Designing a minibinder for NADH-quinone oxidoreductase subunit C

The target is subunit C of NADH-quinone oxidoreductase, a respiratory enzyme, from Apibacter.

Target sequence: MDNEYVSQLLKNKFEGEILRIYEPDGILTIEFKKEILLSLVKFIKQHEIKIDFLTDICGIHYPYHTQAELGVIYHLHSFSNNFRIRLKTFFSDNNPEIDSLTSIYKSANWQERETFDFYGIRFKGHPNLVRILNDETMKYHPLLKQYHLEDTTRTDKDDAMFGR

The starting minibinder, 80 residues long: SEVLNSFIWNIFDGEDELFDIYKKNGISDPEQKRIMVEILKRWQRKAIRLARRLRKEDPEAAEGVLRKIREIAARREGIQ

The two are predicted to dock like this:
């Protein structure tokens, strides 16, 4: 399984919905329209690529990218094929929402909740999308979350530097 | 805290999923084992941070998370 084969397969399967393909540090990276997330992930899991594991979900914030201020980065792995893929998608911070992957990978559950807690991105279909502490009496948690999000952008900044 | 407890136990479903892949696929490649251990260690750091945040609000849940972390660490040694 190699990056060229997979990238061509995805371009053909999802014509018009794949926005950018590149390979920072040799890891195939696919930027795509958020609306195809479930179809894309189901396809790569069921196909011979056999992406059987979701390793990480990372939020990312670009406040100056109008209509694309927020995004999610998915790191996925095929242990069957020893193959890695990164999926990136961006969307407006006005009602930031994307489909949940909890129906496909169990590891998505915690990581989507963590991303919701840090970035306010909602994951449609998540079975229990509440703050990790589930405490609405901590009004200042949104403010602490905003400052915390600034600190975590260093990790996103490193990933974004590789992806620019 | 009862809702918090039931929710927190699902945070280790990813680790169980990874161990399932390890066993069912008969993973023997040293590089793949190293990647699995690396993922588990990274998630362990996240779980430790959660336990620290929980300690003030729900010390029983925090202790439960720490106990599960130790169980997963023992299972992880079986991969190496």
């Amino acid at each position: 399984m190699d990056n060229e084969y997979v990238s061509q397969l995805l371009k053909n399967k999802f014509e018009g919905e794949i926005l950018r393909i590149y390979e920072p540090d040799g890891i195939l990276t696919i930027e795509f329209k958020k609306e195809i997330l479930l179809s894309l992930v189901k396809f790569i899991k069921q196909h011979e690529i056999k992406i059987d594991f979701l390793t990480d979900i990372c939020g990312i914030h670009y406040p100056y990218h109008t209509q694309a201020e927020l995004g999610v980065i998915y790191h996925l792995h095929s242990f069957s094929n020893n193959f890695r893929i990164r999926l990136k998608t961006f969307f407006s911070d006005n009602n930031p929402e994307i489909d949940s992957l909890t129906s496909i990978y169990k590891s998505a559950n915690w990581q989507e909740r963590e991303t919701f807690d840090f970035y306010g991105i909602r994951f449609k279909g998540h079975p229990n999308l509440v703050r990790i502490l589930n405490d609405e009496t901590m009004k200042y948690h949104p403010l602490l979350k905003q400052y915390h999000l600034e600190d975590t952008t260093r990790t996103d900044k490193d990933d974004a530097m590789f992806g620019r | 805290s009862e809702v918090l407890n039931s929710f927190i136990w699902n945070i280790f479903d990813g680790e169980d999923e990874l161990f399932d892949i390890y066993k069912k696929n008969g993973i023997s490649d040293p590089e793949q084992k190293r990647i699995m251990v690396e993922i588990l260690k990274r998630w362990q750091r996240k779980a430790i941070r959660l336990a620290r945040r929980l300690r003030k609000e729900d010390p029983e849940a925090a202790e439960g998370v720490l106990r599960k972390i130790r169980e997963i660490a023992a299972r992880r040694e079986g991969i190496q």

The site on the target includes the aromatic residues Phe53, Phe79 and Trp110, along with charged ones such as Asp52, Arg113 and Glu114. The binder meets it with two helices. All structures and binding outcomes here are computer predictions, not measurements. Each candidate makes its swaps in the running best, initially the starting binder.

1. Does swapping Leu18 to Glu and Lys46 to Phe tighten or loosen the binder's grip? Leu18, in helix 1, rests against the target's Phe53 and Phe79; Lys46, in helix 2, forms a salt bridge with its Glu114. The predicted grip loosens. In a shifted pose, Glu18 hydrogen-bonds to target Ser107 but leaves Phe79, while Phe46 trades the salt bridge for contact with target Trp110. Either loss could be responsible.

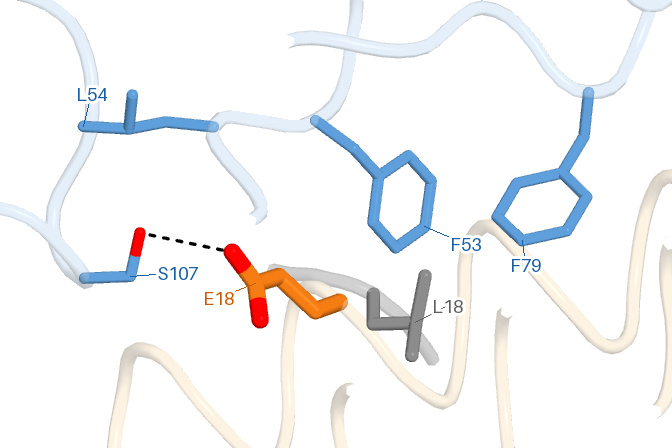
Leu18 to Glu, with the old side chain gray, the new one orange, and target Phe53, Phe79 and Ser107 blue. Only one of the repeated predictions is pictured each time, with dashes for its possible hydrogen bonds; only those that persist from model to model count as bonds in the text.

2. Is complex formation favoured by Ile21 to Met, where helix 1 nestles against target Asp52, Phe53 and Phe79? It is predicted to be strongly disfavoured. Methionine keeps those partners, so the contacts offer little explanation; isoleucine's stiffer, branched shape may fit better.

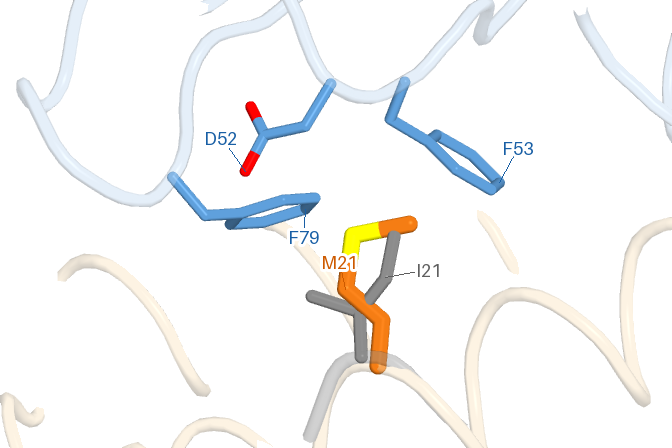
Ile21 to Met, beside target Asp52, Phe53 and Phe79.

3. What happens to affinity with Gly14 to Asp, where helix 1 grazes target Phe53 and Ser107? Predicted affinity falls. The aspartate meets Ser107 and hydrogen-bonds to target Trp110, but the binder moves and its Glu17 loses contacts. There may be little room for a side chain here.

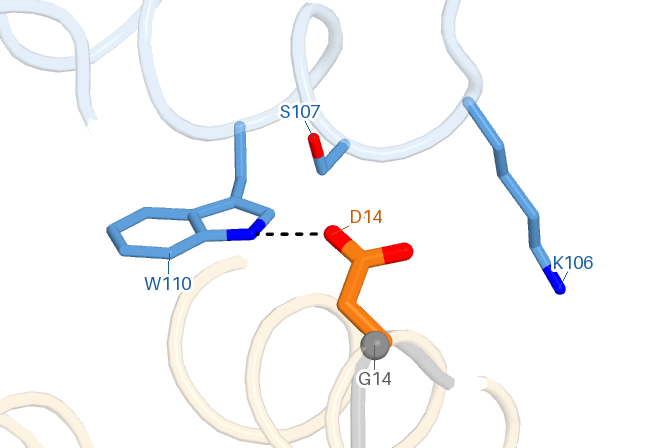
Gly14 to Asp near target Ser107 and Trp110, with the old binder overlaid on the new pose.

4. Do Glu17 to Ile and Gln32 to His strengthen or weaken the grip? Glu17, in helix 1, lies against target Phe53, Tyr105 and Lys106 and hydrogen-bonds to the backbone of Lys106 and Ser107. Gln32, in helix 2, bonds to target His77 and the Phe79 backbone. The modelled grip weakens sharply. No reliable pose emerges, so blaming lost hydrogen bonds is only a guess.

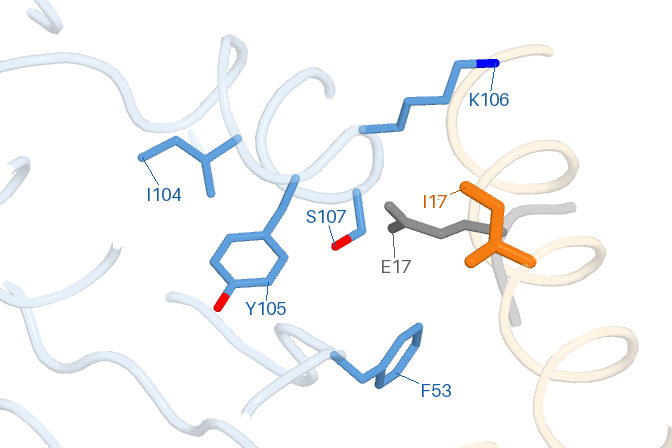
Glu17 to Ile, with target Phe53, Tyr105, Lys106 and Ser107.

5. Do Asp13 to Tyr and Met36 to Gln favour or disfavour the complex? Asp13, in helix 1, brushes target Lys106; Met36, in helix 2, leans on target Phe79. The prediction heavily disfavours it. Tyr13 remains peripheral, while the pose shifts and both Gln36 and the binder's Ile35 leave Phe79. Losing that hydrophobic packing is a plausible cause.

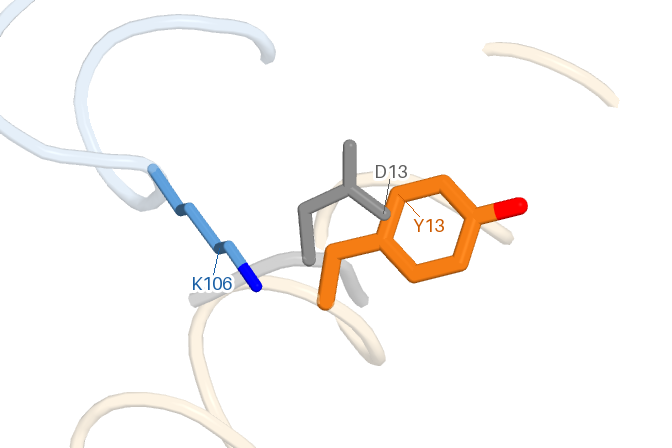
Asp13 to Tyr, beside target Lys106.

6. How does affinity respond to Phe7 to His and Gln32 to Ile? Phe7, in helix 1, touches target Arg113 and Asn128; Gln32 bonds to target His77 and Phe79. Computed affinity drops steeply. In a shifted pose, His7 hydrogen-bonds to Arg113, while Ile32 touches Phe79 without glutamine's bonds. Those bonds may matter, though the swaps cannot be separated.

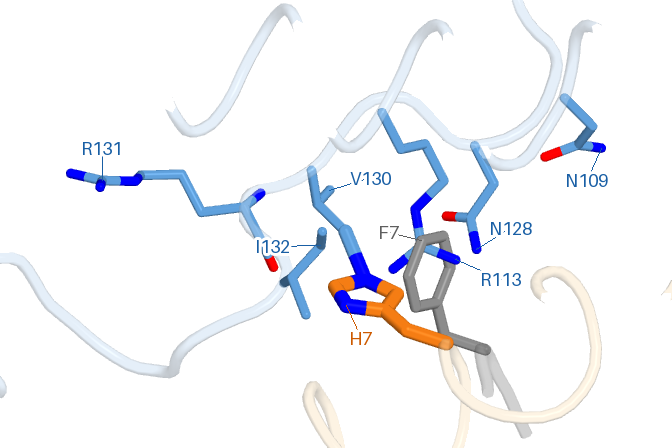
Phe7 to His, with target Arg113, Asn128 and Val130.

7. Does Glu57 to Ala, removing a helix 2 negative charge near target Asp135, alter the grip? The predicted grip is essentially unchanged, and the swap is not kept. Alanine makes no lasting contact, and any repulsion it relieves was probably minor.

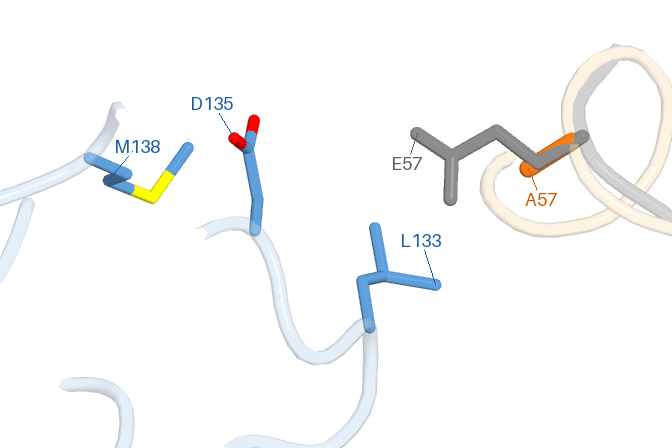
Glu57 to Ala, with target Leu133, Asp135 and Met138.

8. Is complex formation helped or hindered by Glu17 to Arg and Arg42 to Leu? Glu17 bonds to the target backbone, and Arg42, in helix 2, forms a salt bridge with target Asp56. Formation is predicted to suffer greatly. The binder cannot be placed with confidence. Arginine presumably cannot replace glutamate as a hydrogen-bond acceptor, and removing the bridge may contribute.

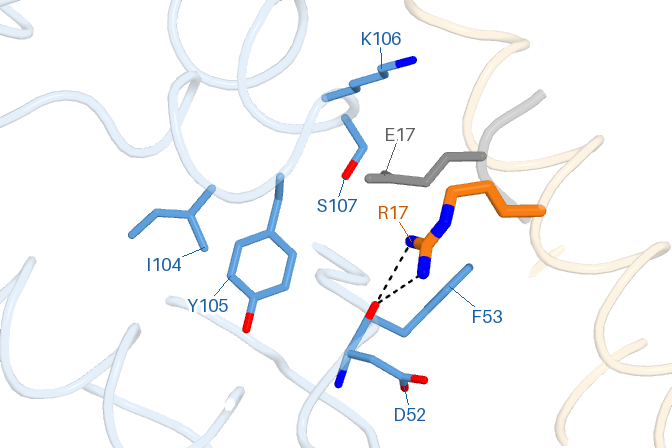
Glu17 to Arg, with target Phe53, Lys106 and Ser107.

9. Where does affinity go with Leu18 to Ser and Arg42 to Gln? Leu18 touches target Phe53 and Phe79, and Arg42 pairs with target Asp56. Expected affinity falls a long way. The pose shifts, Ser18 loses Phe79, and Gln42 meets Asp56 without a complementary charge. As in the first candidate, a polar residue at 18 may cover the rings poorly.

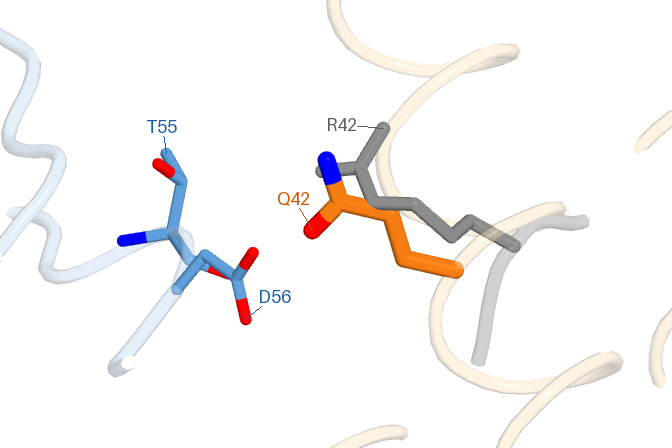
Arg42 to Gln, beside target Thr55 and Asp56.

10. Does Leu4 to Val, where helix 1 skims target Ile132 and Leu133, weaken or strengthen the grip? Neither: the modelled grip stays about level, and the starting binder remains the running best. Valine has no consistent partner, suggesting that leucine's light contact adds little.

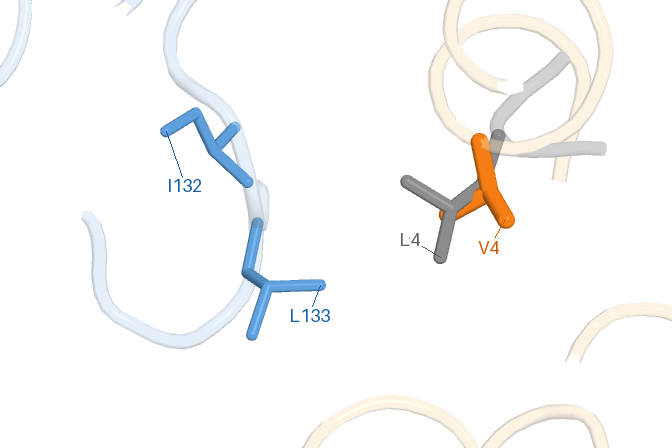
Leu4 to Val, near target Ile132 and Leu133.

11. Is the complex favoured or disfavoured by Ile11 to Leu and Arg45 to Gln? Ile11, in helix 1, sits against target Trp110; Arg45, in helix 2, has no regular target partner. It is favoured in the prediction, and this candidate becomes the running best. Leu11 keeps Trp110, Gln45 stays uninvolved, and the binder's Leu54 now reaches target Leu133. Leucine may suit the ring better, but removing a positive charge could also help.

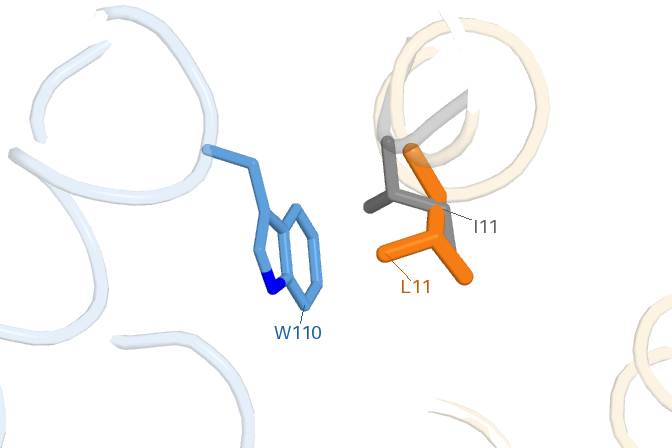
Ile11 to Leu, beside target Trp110.

12. What do Asn10 to Gln and Leu11 to Arg do to affinity? In helix 1, Asn10 just reaches target Asn109, and Leu11 rests on target Trp110. Predicted affinity plunges. Gln10 meets Asn109 and hydrogen-bonds to target Arg113. Arg11 still touches Trp110, but the binder's Leu50 no longer does. That ring may prefer a hydrophobic neighbour at 11.

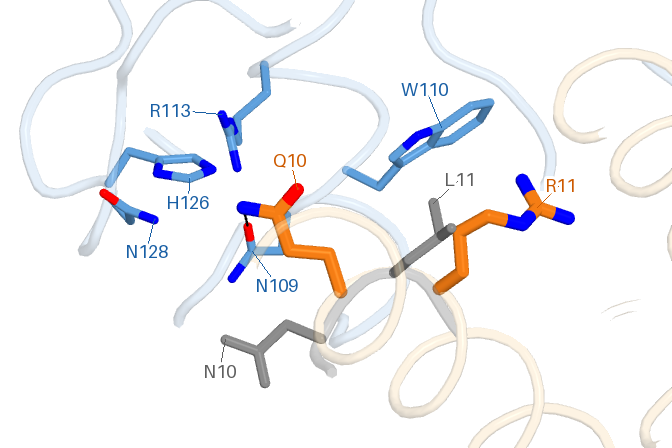
Asn10 to Gln and Leu11 to Arg, with target Asn109, Trp110 and Arg113.

13. Does the grip tighten or loosen with Asn25 to Gln, where helix 1 makes glancing contact with target Asp52 and Ser80? The computed grip tightens, and the swap joins the running best. Gln25 hydrogen-bonds to Asp52, probably thanks to its extra length. The pose also shifts: the binder's Ser6 and Val3 backbone bond to target Arg113, while its Leu50 and Leu54 lose contacts.

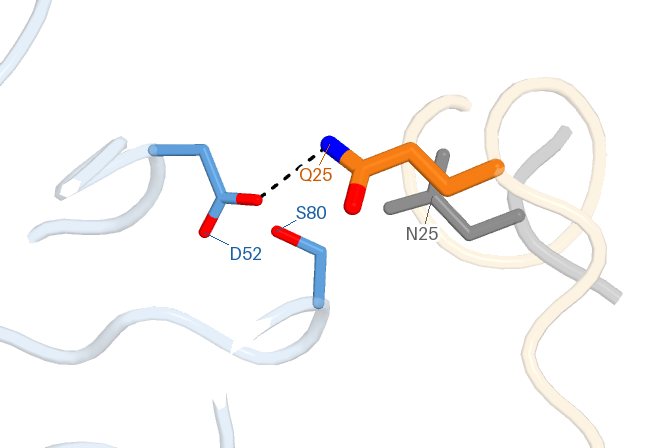
Asn25 to Gln, with target Asp52 and Ser80.

14. Is complex formation favoured by Glu17 to His, replacing the side chain bonded to the target backbone at Lys106 and Ser107? It is predicted to be far less favourable. The binder shifts, and His17 retains only target Phe53. This lone swap is the clearest evidence for glutamate here, likely because of those backbone bonds.

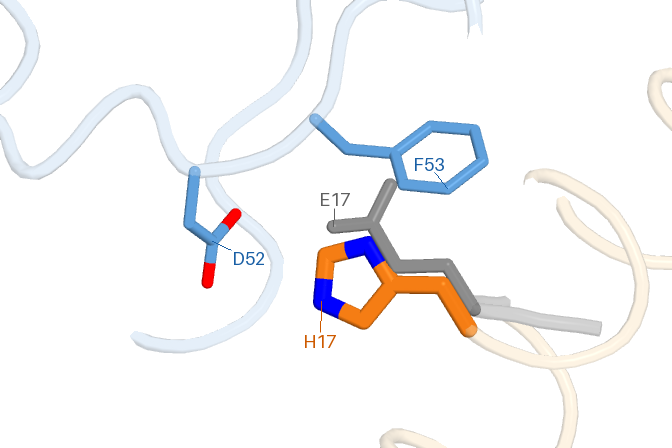
Glu17 to His near target Asp52 and Phe53, with the old binder overlaid on the new pose.

15. What happens to affinity with Glu17 to Asp and Ile21 to Arg? Glu17 holds the target backbone, while Ile21 lies against target Asp52, Phe53 and Phe79. Modelled affinity falls sharply. With no trustworthy pose, reasons are tentative: aspartate may be too short despite its matching charge, and arginine may fit the aromatic patch poorly.

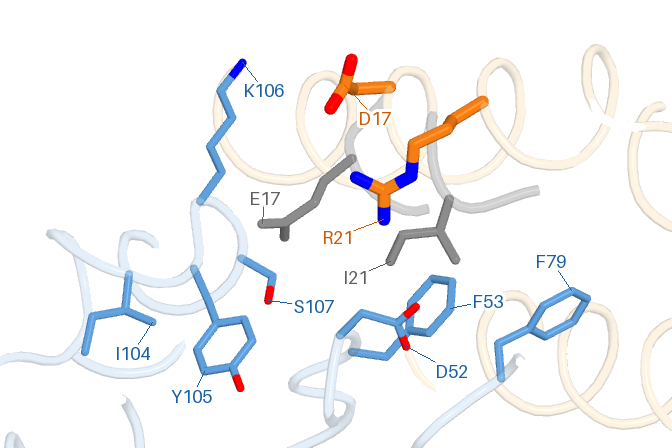
Glu17 to Asp and Ile21 to Arg, with target Asp52, Phe53, Phe79, Lys106 and Ser107.

The overall best is candidate 13, carrying Ile11 to Leu, Asn25 to Gln and Arg45 to Gln. It is predicted to bind far better than the start, with a confidently modelled interface.

Final sequence: SEVLNSFIWNLFDGEDELFDIYKKQGISDPEQKRIMVEILKRWQQKAIRLARRLRKEDPEAAEGVLRKIREIAARREGIQ

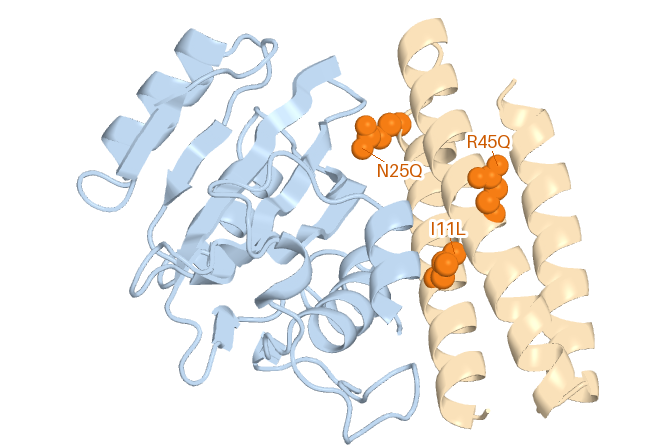
The final complex, with the target pale blue, the binder pale orange, and side chains that differ from the start as orange spheres.

The predictions favour a binder that covers the target's aromatic rings with hydrophobic side chains. Binder Leu18, Ile21, Ile27, Ile35, Met36, Ile39 and Trp43 gather around target Phe53 and Phe79, while binder Phe7, Leu11 and Trp43 meet target Trp110.

Among the binder's polar positions, they favour glutamate at 17 for the target backbone and glutamine at 25 for target Asp52. Binder Gln32, bonded to target His77 and Asn82, and Lys46, paired with target Glu114, also look worth keeping, though neither is tested alone. The predictions argue against replacing Glu17, putting aspartate at 14 or methionine at 21, and, less certainly, making 11, 18 or 36 polar. A new hydrogen bond is no guarantee of a predicted gain when existing contacts are lost along the way.